Mutating a minibinder against a Nostoc transcriptional regulator

The target is a transcriptional regulator from Nostoc sp.

Target sequence: MTPTSSQQTYTDLLIQYQPKPIKTEQEYNRALTAVEGMMSGELTEAETALFELLVLLIENYEERHYSMGEPKPVATLESLMHEFDV

Starting binder: HKKKKKKRERKRKRARQQARIFLRIIRRLFKKLLKAIENGDDEKDEIIENFREEAEKISEKFKAAFDRNRDDEEAVSLYNEFIQLLALIEKALQ

Predicted starting complex, target first:
């Protein structure tokens, strides 16, 4: 809990989120949850920098694990339905 | 003048990033739903209802971001894709 009146510094945010290269799907899902939580309010400059860093790490994982980057949403849905025989 | 233009461009870039994150989250939720259905969970109806509840929360956030960025054609296109995705998911569920 950070009950003080001062905003978190970028260093505080680095300690809280501990951003690092994403290597597992579990880490990827955690990063998505983190950025989703940050999207609920107005971000400070420090928070924006961390948010952009987390997005870069998320995009890097996707490039390594999904060919040619992120597919279109409809194509992704069709791929999931095919995988689960729906 | 240039400073104002750069500030507007950064707001548009961030809005587009947020829109793409919303799309990723809804795809993740749907994947969890499909896995639960495939595994034959006895609580299938509860899992579907929980998915709809979470998707509605995401929809409200995405719509709020869309309303703030109606003049950005890419943000509008991303929102339309999100709506189309939700429609396809609901059709697949029944």
């Amino acid at each position: 809990m950070t009950p003080t009146s001062s905003q978190q510094t970028y260093t505080d945010l680095l300690i809280q989120y501990q951003p690092k290269p994403i290597k597992t799907e579990q880490e990827y899902n955690r990063a998505l949850t983190a950025v989703e939580g940050m999207m609920s309010g107005e971000l400070t400059e420090a928070e924006t920098a961390l948010f952009e860093l987390l997005v870069l790490l998320i995009e890097n994982y996707e490039e390594r694990h999904y060919s040619m980057g992120e597919p279109k949403p409809v194509a992704t849905l069709e791929s999931l339905m095919h995988e689960f025989d729906v | 003048h240039k400073k104002k233009k750069k500030k507007r461009e950064r707001k548009r870039k961030r809005a587009r990033q947020q829109a793409r994150i919303f799309l990723r989250i809804i795809r993740r939720l749907f994947k969890k739903l499909l896995k639960a259905i495939e595994n034959g969970d006895d609580e299938k109806d509860e899992i579907i209802e929980n998915f709809r509840e979470e998707a509605e929360k995401i929809s409200e956030k995405f719509k709020a971001a869309f309303d703030r960025n109606r003049d950005d054609e890419e943000a509008v296109s991303l929102y339309n894709e999100f709506i189309q995705l939700l429609a396809l998911i609901e059709k697949a569920l029944q």

All structures and effects on binding described here are computer predictions, not laboratory measurements.

Q: What comes of methionine in place of both Gln18 and Arg28, in the binder's first helix?

A: The variant comes out ahead in the prediction and becomes the running best. Met18 keeps glutamine's contacts with target Met39 and Phe51 and adds Leu43, a nonpolar patch that plausibly suits it. Met28 still lies against target Asn29 and Leu32 but gives up arginine's hydrogen bonds to Thr33 and the Asn29 backbone. Binder Ala92 also meets target Met81. Both mutations carry forward, though neither can be credited alone.

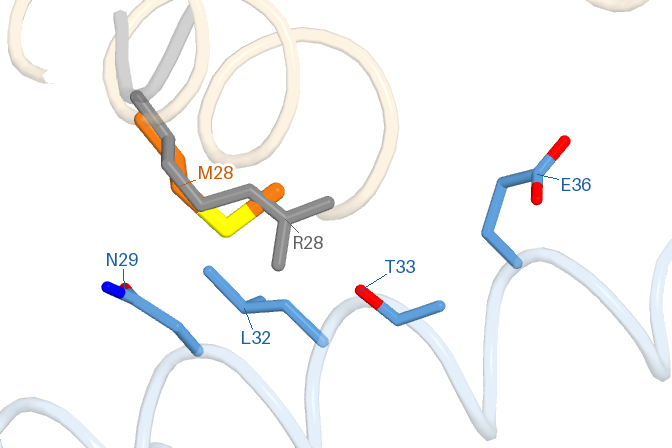
Methionine in place of Arg28 near target Asn29, Leu32 and Thr33, with the old side chain gray, the new one orange and target residues blue. Dashes in these pictures mark polar contacts in a single prediction; the text follows the consensus of the predictions, so the two can differ.

Q: How does methionine in place of Lys35, further along that helix, fare?

A: It is strongly disfavored by the calculation, which finds no reliable binding pose. Lys35 rests against target Phe84. Methionine could in principle do the same, so that contact does not explain the result; the positive charge may matter on this acidic target.

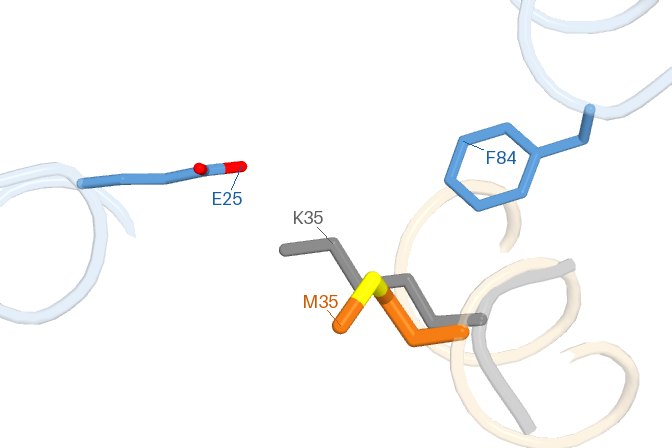
Methionine in place of Lys35, laid onto the earlier pose, near target Glu25 and Phe84.

Q: What about leucine in place of Lys31 and, in the third helix, tryptophan in place of Ile89?

A: The pair is computed to be highly unfavorable, and the binder's placement becomes uncertain. Lys31 forms a salt bridge with target Glu25 and touches Leu80, while Ile89 sits against target Leu77. Leucine cannot pair with a charge and tryptophan may be too bulky, so either could be responsible.

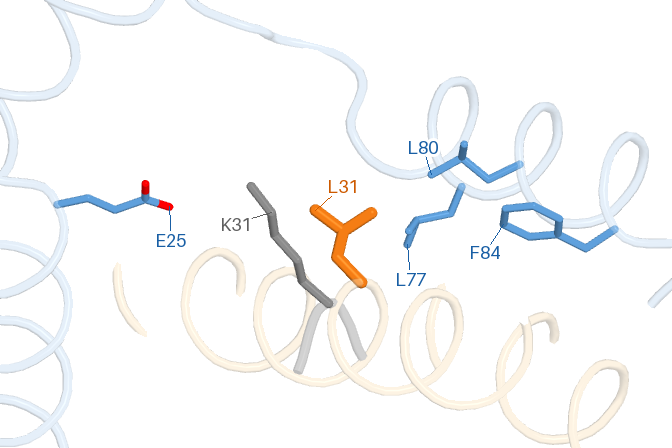
Leucine in place of Lys31, with target Glu25, Leu77, Leu80 and Phe84.

Q: What is the effect of serine in place of Arg27, in the first helix?

A: It is expected to reduce affinity. In the running best, Arg27 hydrogen-bonds to target Tyr28, pairs with Glu62 and lies against Thr76. Serine, apparently too short for these, only grazes target Pro73. Elsewhere, binder Met18 loses target Phe51, and target Glu36 loses its salt bridge to binder Lys61 while the like-charged binder Glu54 comes close.

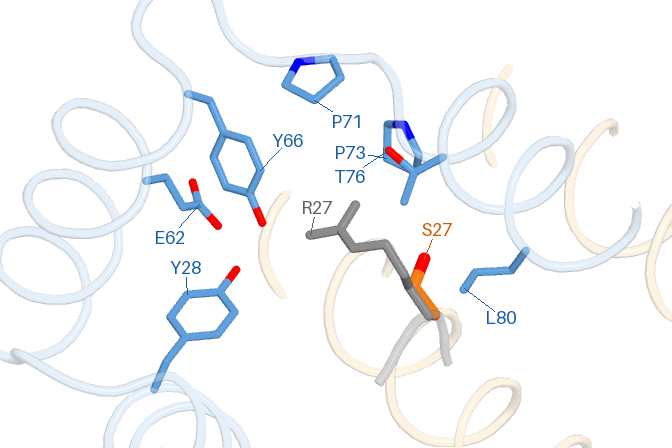
Serine in place of Arg27, with target Tyr28, Glu62, Pro73 and Thr76.

Q: Suppose the binder has tyrosine in place of Lys61, in the second helix, and isoleucine in place of Glu81, in the third?

A: This variant falls far behind in the prediction, without a dependable pose. Tyrosine cannot reproduce the salt bridge from Lys61 to target Glu36. Glu81 only brushes target Pro73, which makes the lost charge pair the more obvious suspect, but the mutations are not separated.

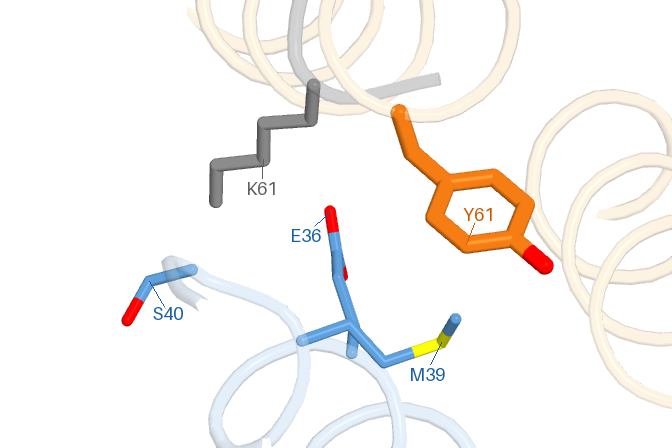
Tyrosine in place of Lys61, with target Glu36, Met39 and Ser40.

Q: And arginine in place of Lys61, with methionine in place of the third helix's Gln84?

A: The calculation strongly disfavors the pair and cannot settle on a complex. Arginine retains the charge that Lys61 offers target Glu36, and binder Gln84 has only marginal contact with target Val74. The contacts leave this result unexplained, and show no simple rule that keeping the charge is enough.

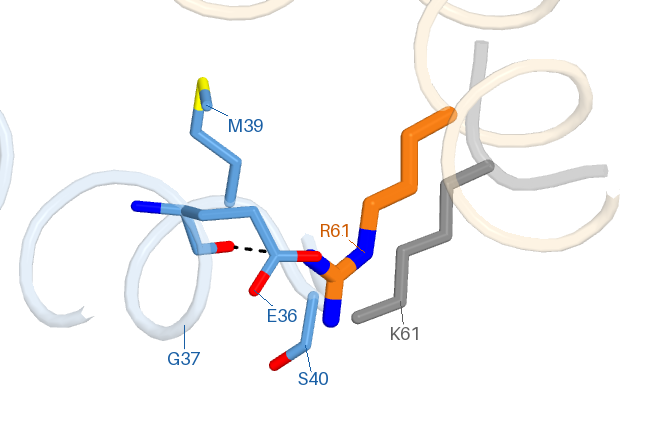
Arginine in place of Lys61, with target Glu36, Met39 and Ser40.

Q: What does asparagine in place of Phe30, in the first helix, do?

A: It is expected to reduce affinity sharply, and no credible pose emerges. Phe30 nestles against target Leu77 and Met81. A small polar amide covers such nonpolar side chains poorly, which suggests that this hydrophobic contact helps anchor the binder.

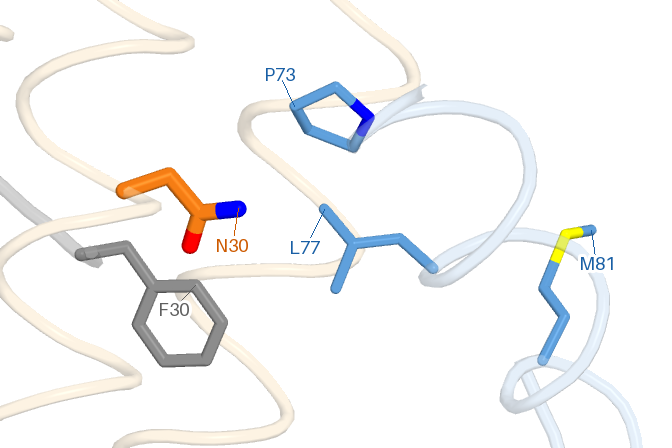
Asparagine in place of Phe30, with target Pro73, Leu77 and Met81.

Q: What follows from tyrosine in place of Arg14 and aspartate in place of Glu38, toward opposite ends of the first helix?

A: The combination is computed to be very unfavorable, leaving the binding mode unresolved. Arg14 skims target Leu43 and Thr48, and Glu38 leans on target Phe84. Tyrosine may fit awkwardly, or aspartate, shorter and less suited to helices, may fall short of the ring.

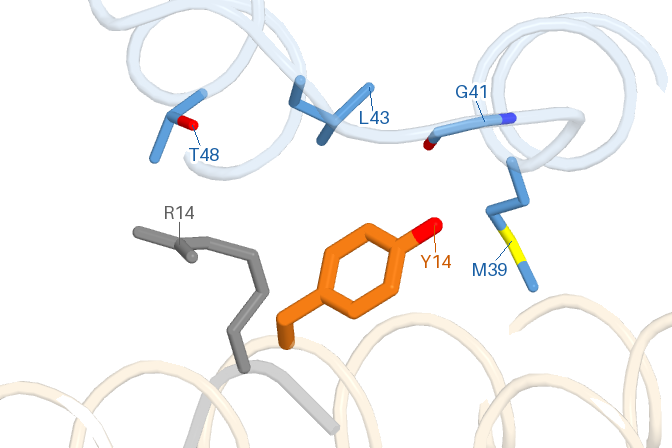
Tyrosine in place of Arg14, laid onto the earlier pose, near target Leu43 and Thr48.

Q: How does the first helix respond to glycine in place of Arg14 and glutamine in place of Leu34?

A: The variant comes out far behind in the prediction, with no trustworthy pose. Leu34 sits among target Leu80, Phe84 and Val86, an oily setting for a polar glutamine. Glycine removes the light contact with target Leu43 and Thr48 and can also loosen a helix. Both may contribute.

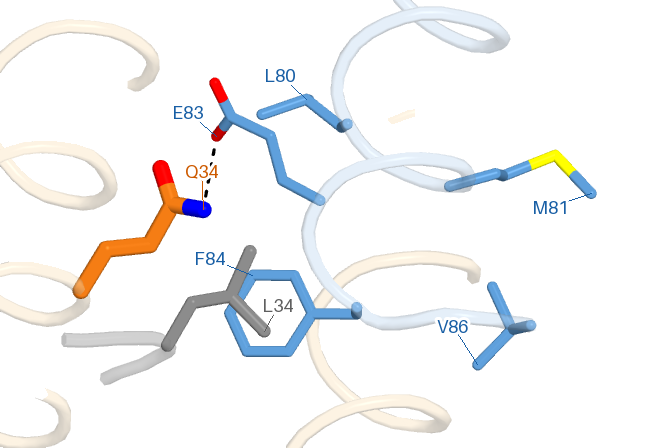
Glutamine in place of Leu34, with target Leu80, Phe84 and Val86.

Q: What about tyrosine in place of Met28 together with valine in place of Lys35?

A: These mutations are heavily disfavored by the calculation, and the docking is uncertain. Met28 lies along target Asn29 and Leu32, where a rigid ring may fit less easily. Valine removes both the charge and the length of Lys35, which reaches target Phe84. Since methionine alone at 35 is also disfavored, losing that lysine could be enough.

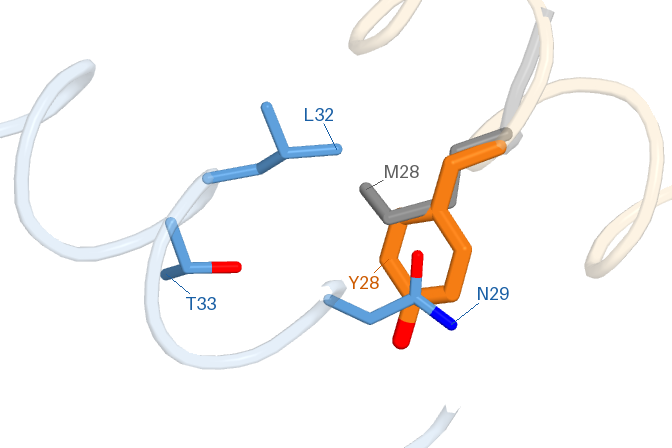
Tyrosine in place of Met28, with target Asn29, Leu32 and Thr33.

Q: What happens midway along the first helix with glutamate in place of Arg24 and phenylalanine in place of Ile25?

A: A large drop in affinity is expected, and no convincing complex forms. Arg24 contacts target Leu32 and makes a salt bridge with Glu62, which glutamate would turn into repulsion. Phenylalanine adds bulk where Ile25 meets target Glu36. The charge reversal is a likely cause, though it is not isolated.

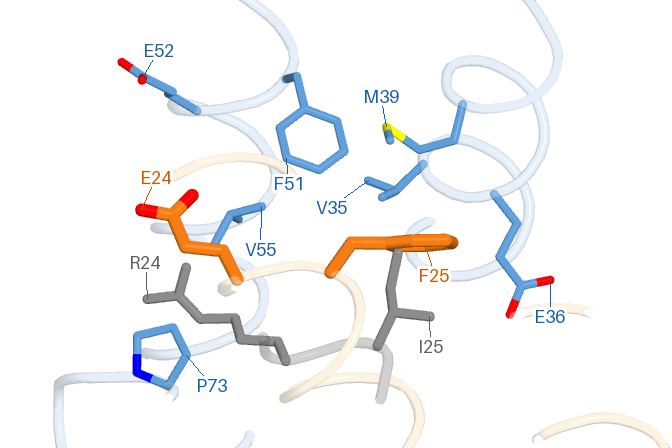
Glutamate in place of Arg24 and phenylalanine in place of Ile25, with target Val35, Glu36, Met39 and Phe51.

Q: How about phenylalanine in place of Arg24, with leucine in place of Ala92 near the end of the third helix?

A: The pair is computed to be markedly unfavorable, with no well-defined pose. Phenylalanine might cover target Leu32 as arginine does, but it offers Glu62 no polar partner. Leucine, meanwhile, may crowd the spot where little Ala92 touches target Met81.

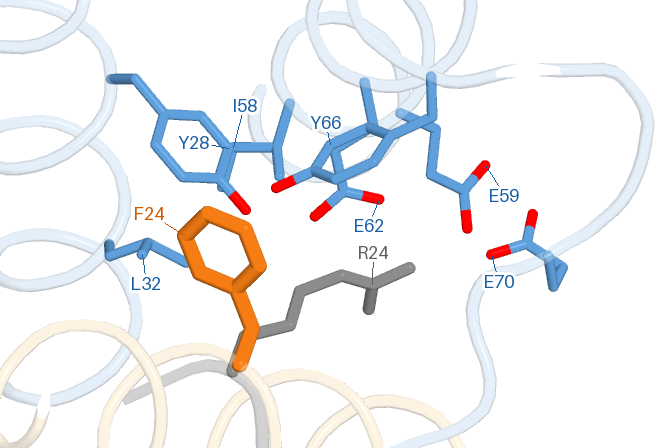
Phenylalanine in place of Arg24, laid onto the earlier pose, near target Leu32, Ile58 and Glu62.

Q: What results from asparagine in place of Arg24 and leucine in place of Arg27?

A: The variant comes out behind in the prediction, though it keeps a pose. Asn24 hydrogen-bonds to target Glu62 but no longer covers Leu32. Leu27 settles against target Pro73, Thr76 and Leu77, giving up arginine's bonds to Tyr28 and Glu62. Binder Gln17 gains target Val55, while binder Ala92 loses target Met81. The new packing seemingly does not repay the loss of the salt bridges to Glu62.

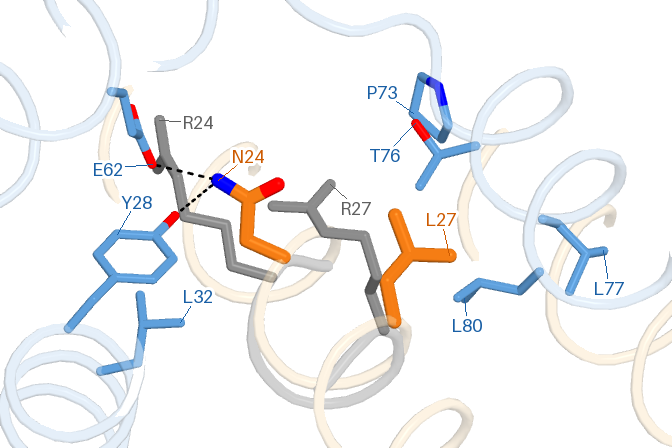
Asparagine in place of Arg24 and leucine in place of Arg27, with target Leu32, Glu62, Pro73, Thr76 and Leu77.

Q: What does valine in place of Glu38 do on its own?

A: It is strongly disfavored by the calculation, and the pose becomes unreliable. Glu38 lies against target Phe84, so a nonpolar replacement might seem suitable. Valine, however, is short and branched near the backbone. Like aspartate earlier, it may lack the reach or helical preference needed here.

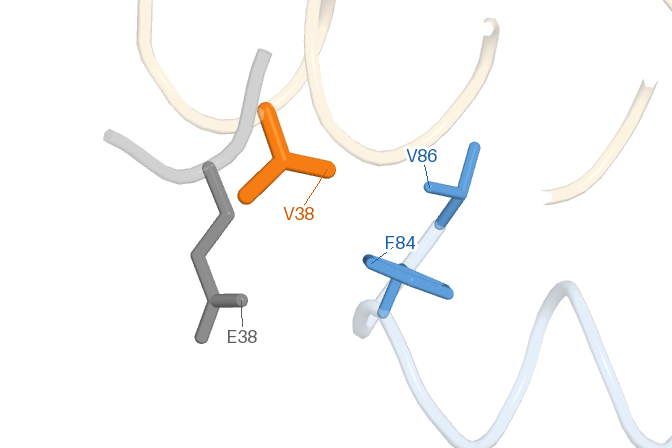
Valine in place of Glu38, with target Phe84 and Val86.

Q: And methionine in place of Leu34?

A: The mutation is expected to reduce affinity greatly, leaving no dependable pose. Methionine is nonpolar like the leucine that fits against target Leu80, Phe84 and Val86, so polarity is no explanation. With the glutamine variant also disfavored, the site may need leucine's compact, branched shape.

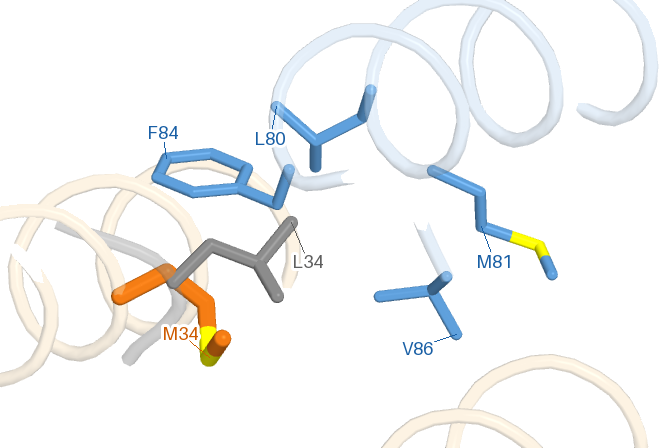
Methionine in place of Leu34, with target Leu80, Phe84 and Val86.

Q: How does leucine in place of Arg14 fare?

A: It is computed to be highly favorable, and this variant becomes the running best. Where arginine only skims target Leu43 and Thr48, leucine packs against both and adds Phe51. Binder Arg24 also gains target Ile58. A medium-sized hydrophobic side chain probably completes the largely nonpolar patch that binder Met18 already touches.

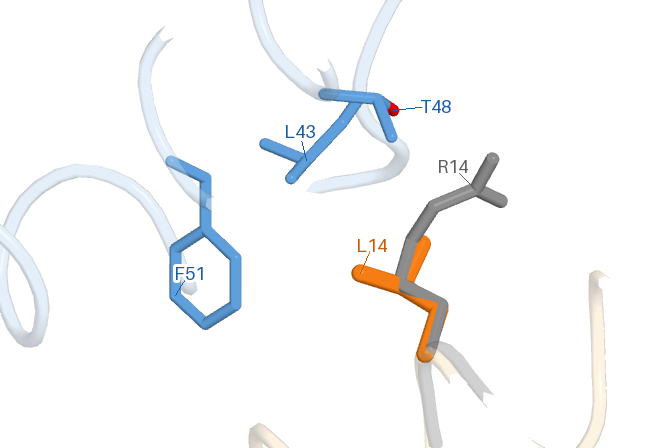
Leucine in place of Arg14, with target Leu43, Thr48 and Phe51.

Q: What about tryptophan in place of Leu14?

A: It comes out far behind the running best in the prediction. Tryptophan keeps target Leu43 and Phe51 but loses Thr48. Binder Met18 parts from target Leu43 and Phe51, and binder Ile58 from target Glu36. The large ring seems to displace neighboring contacts, a possibility for the earlier tyrosine too.

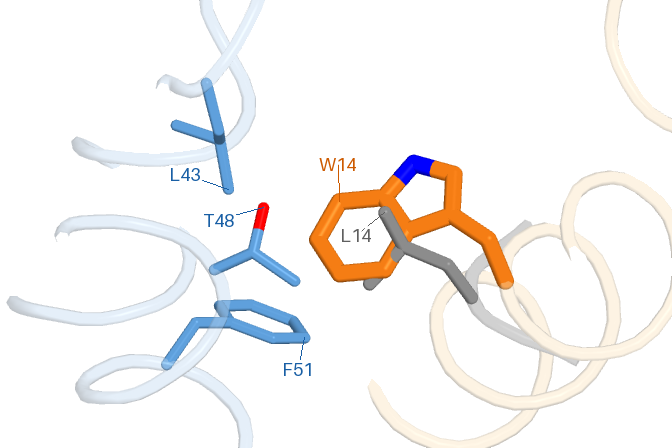
Tryptophan in place of Leu14, with target Leu43, Thr48 and Phe51.

Q: With Leu14 present, what does serine in place of Arg27 do?

A: It is again disfavored by the calculation. In this running best, Arg27 simply rests on target Thr76, whereas serine only brushes Pro73 and Leu77. Binder Leu14 loses target Leu43, and binder Leu88 shifts from target Leu77 to Glu78 and Met81. Arginine's length may therefore help seat the binder even without a modelled salt bridge.

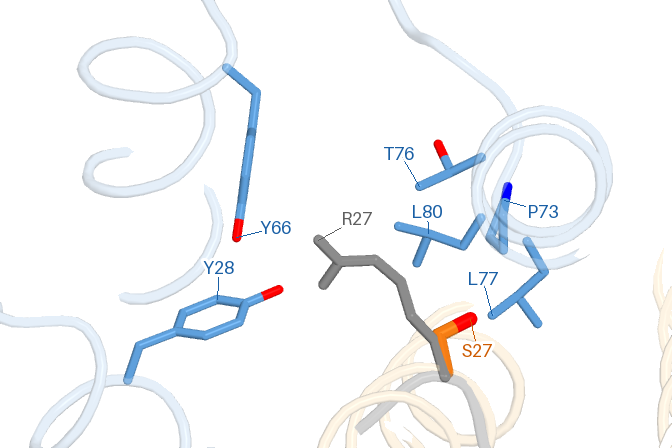
Serine in place of Arg27, with target Pro73, Thr76 and Leu77.

The best design overall has leucine in place of Arg14 and methionine in place of both Gln18 and Arg28. It comes out far ahead of the starting binder in the prediction, with a confidently modelled interface.

Final binder: HKKKKKKRERKRKLARQMARIFLRIIRMLFKKLLKAIENGDDEKDEIIENFREEAEKISEKFKAAFDRNRDDEEAVSLYNEFIQLLALIEKALQ

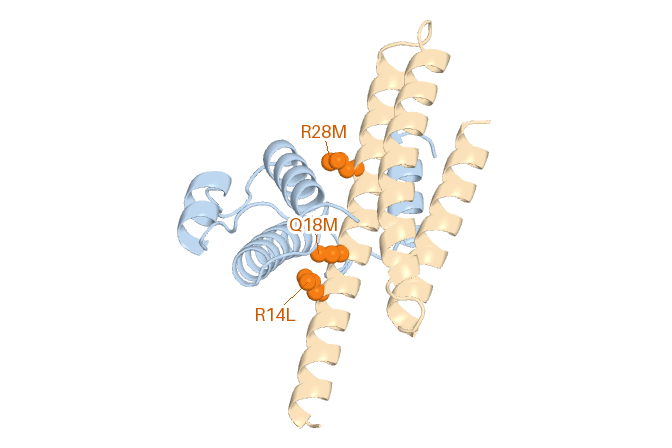
The final complex, with the target pale blue, the binder pale orange and the side chains that differ from the start as orange spheres.

The predictions favor a long first helix that covers two nonpolar patches. At one, binder Leu14, Met18, Ile21 and Phe22 share target Met39, Leu43 and Phe51, with leucine preferred to arginine or tryptophan at 14. At the other, binder Phe30 and Leu34 cover target Leu77, Leu80, Met81 and Phe84, supported on Leu77 by the third helix's Leu85, Leu88 and Ile89. Between the patches, binder Met28 lies against target Leu32.

The calculations also favor keeping long, positively charged side chains: binder Arg24 facing target Glu62, binder Lys31 and Lys35 pairing with target Glu25, binder Lys61 facing target Glu36, and binder Arg27 over target Thr76. The evidence for 24, 31 and 61 comes only from paired mutations. The predictions argue against shortening Arg27 or Glu38, making Phe30 polar, putting a bulky ring at 14, or assuming that methionine can stand in for Leu34 or Lys35.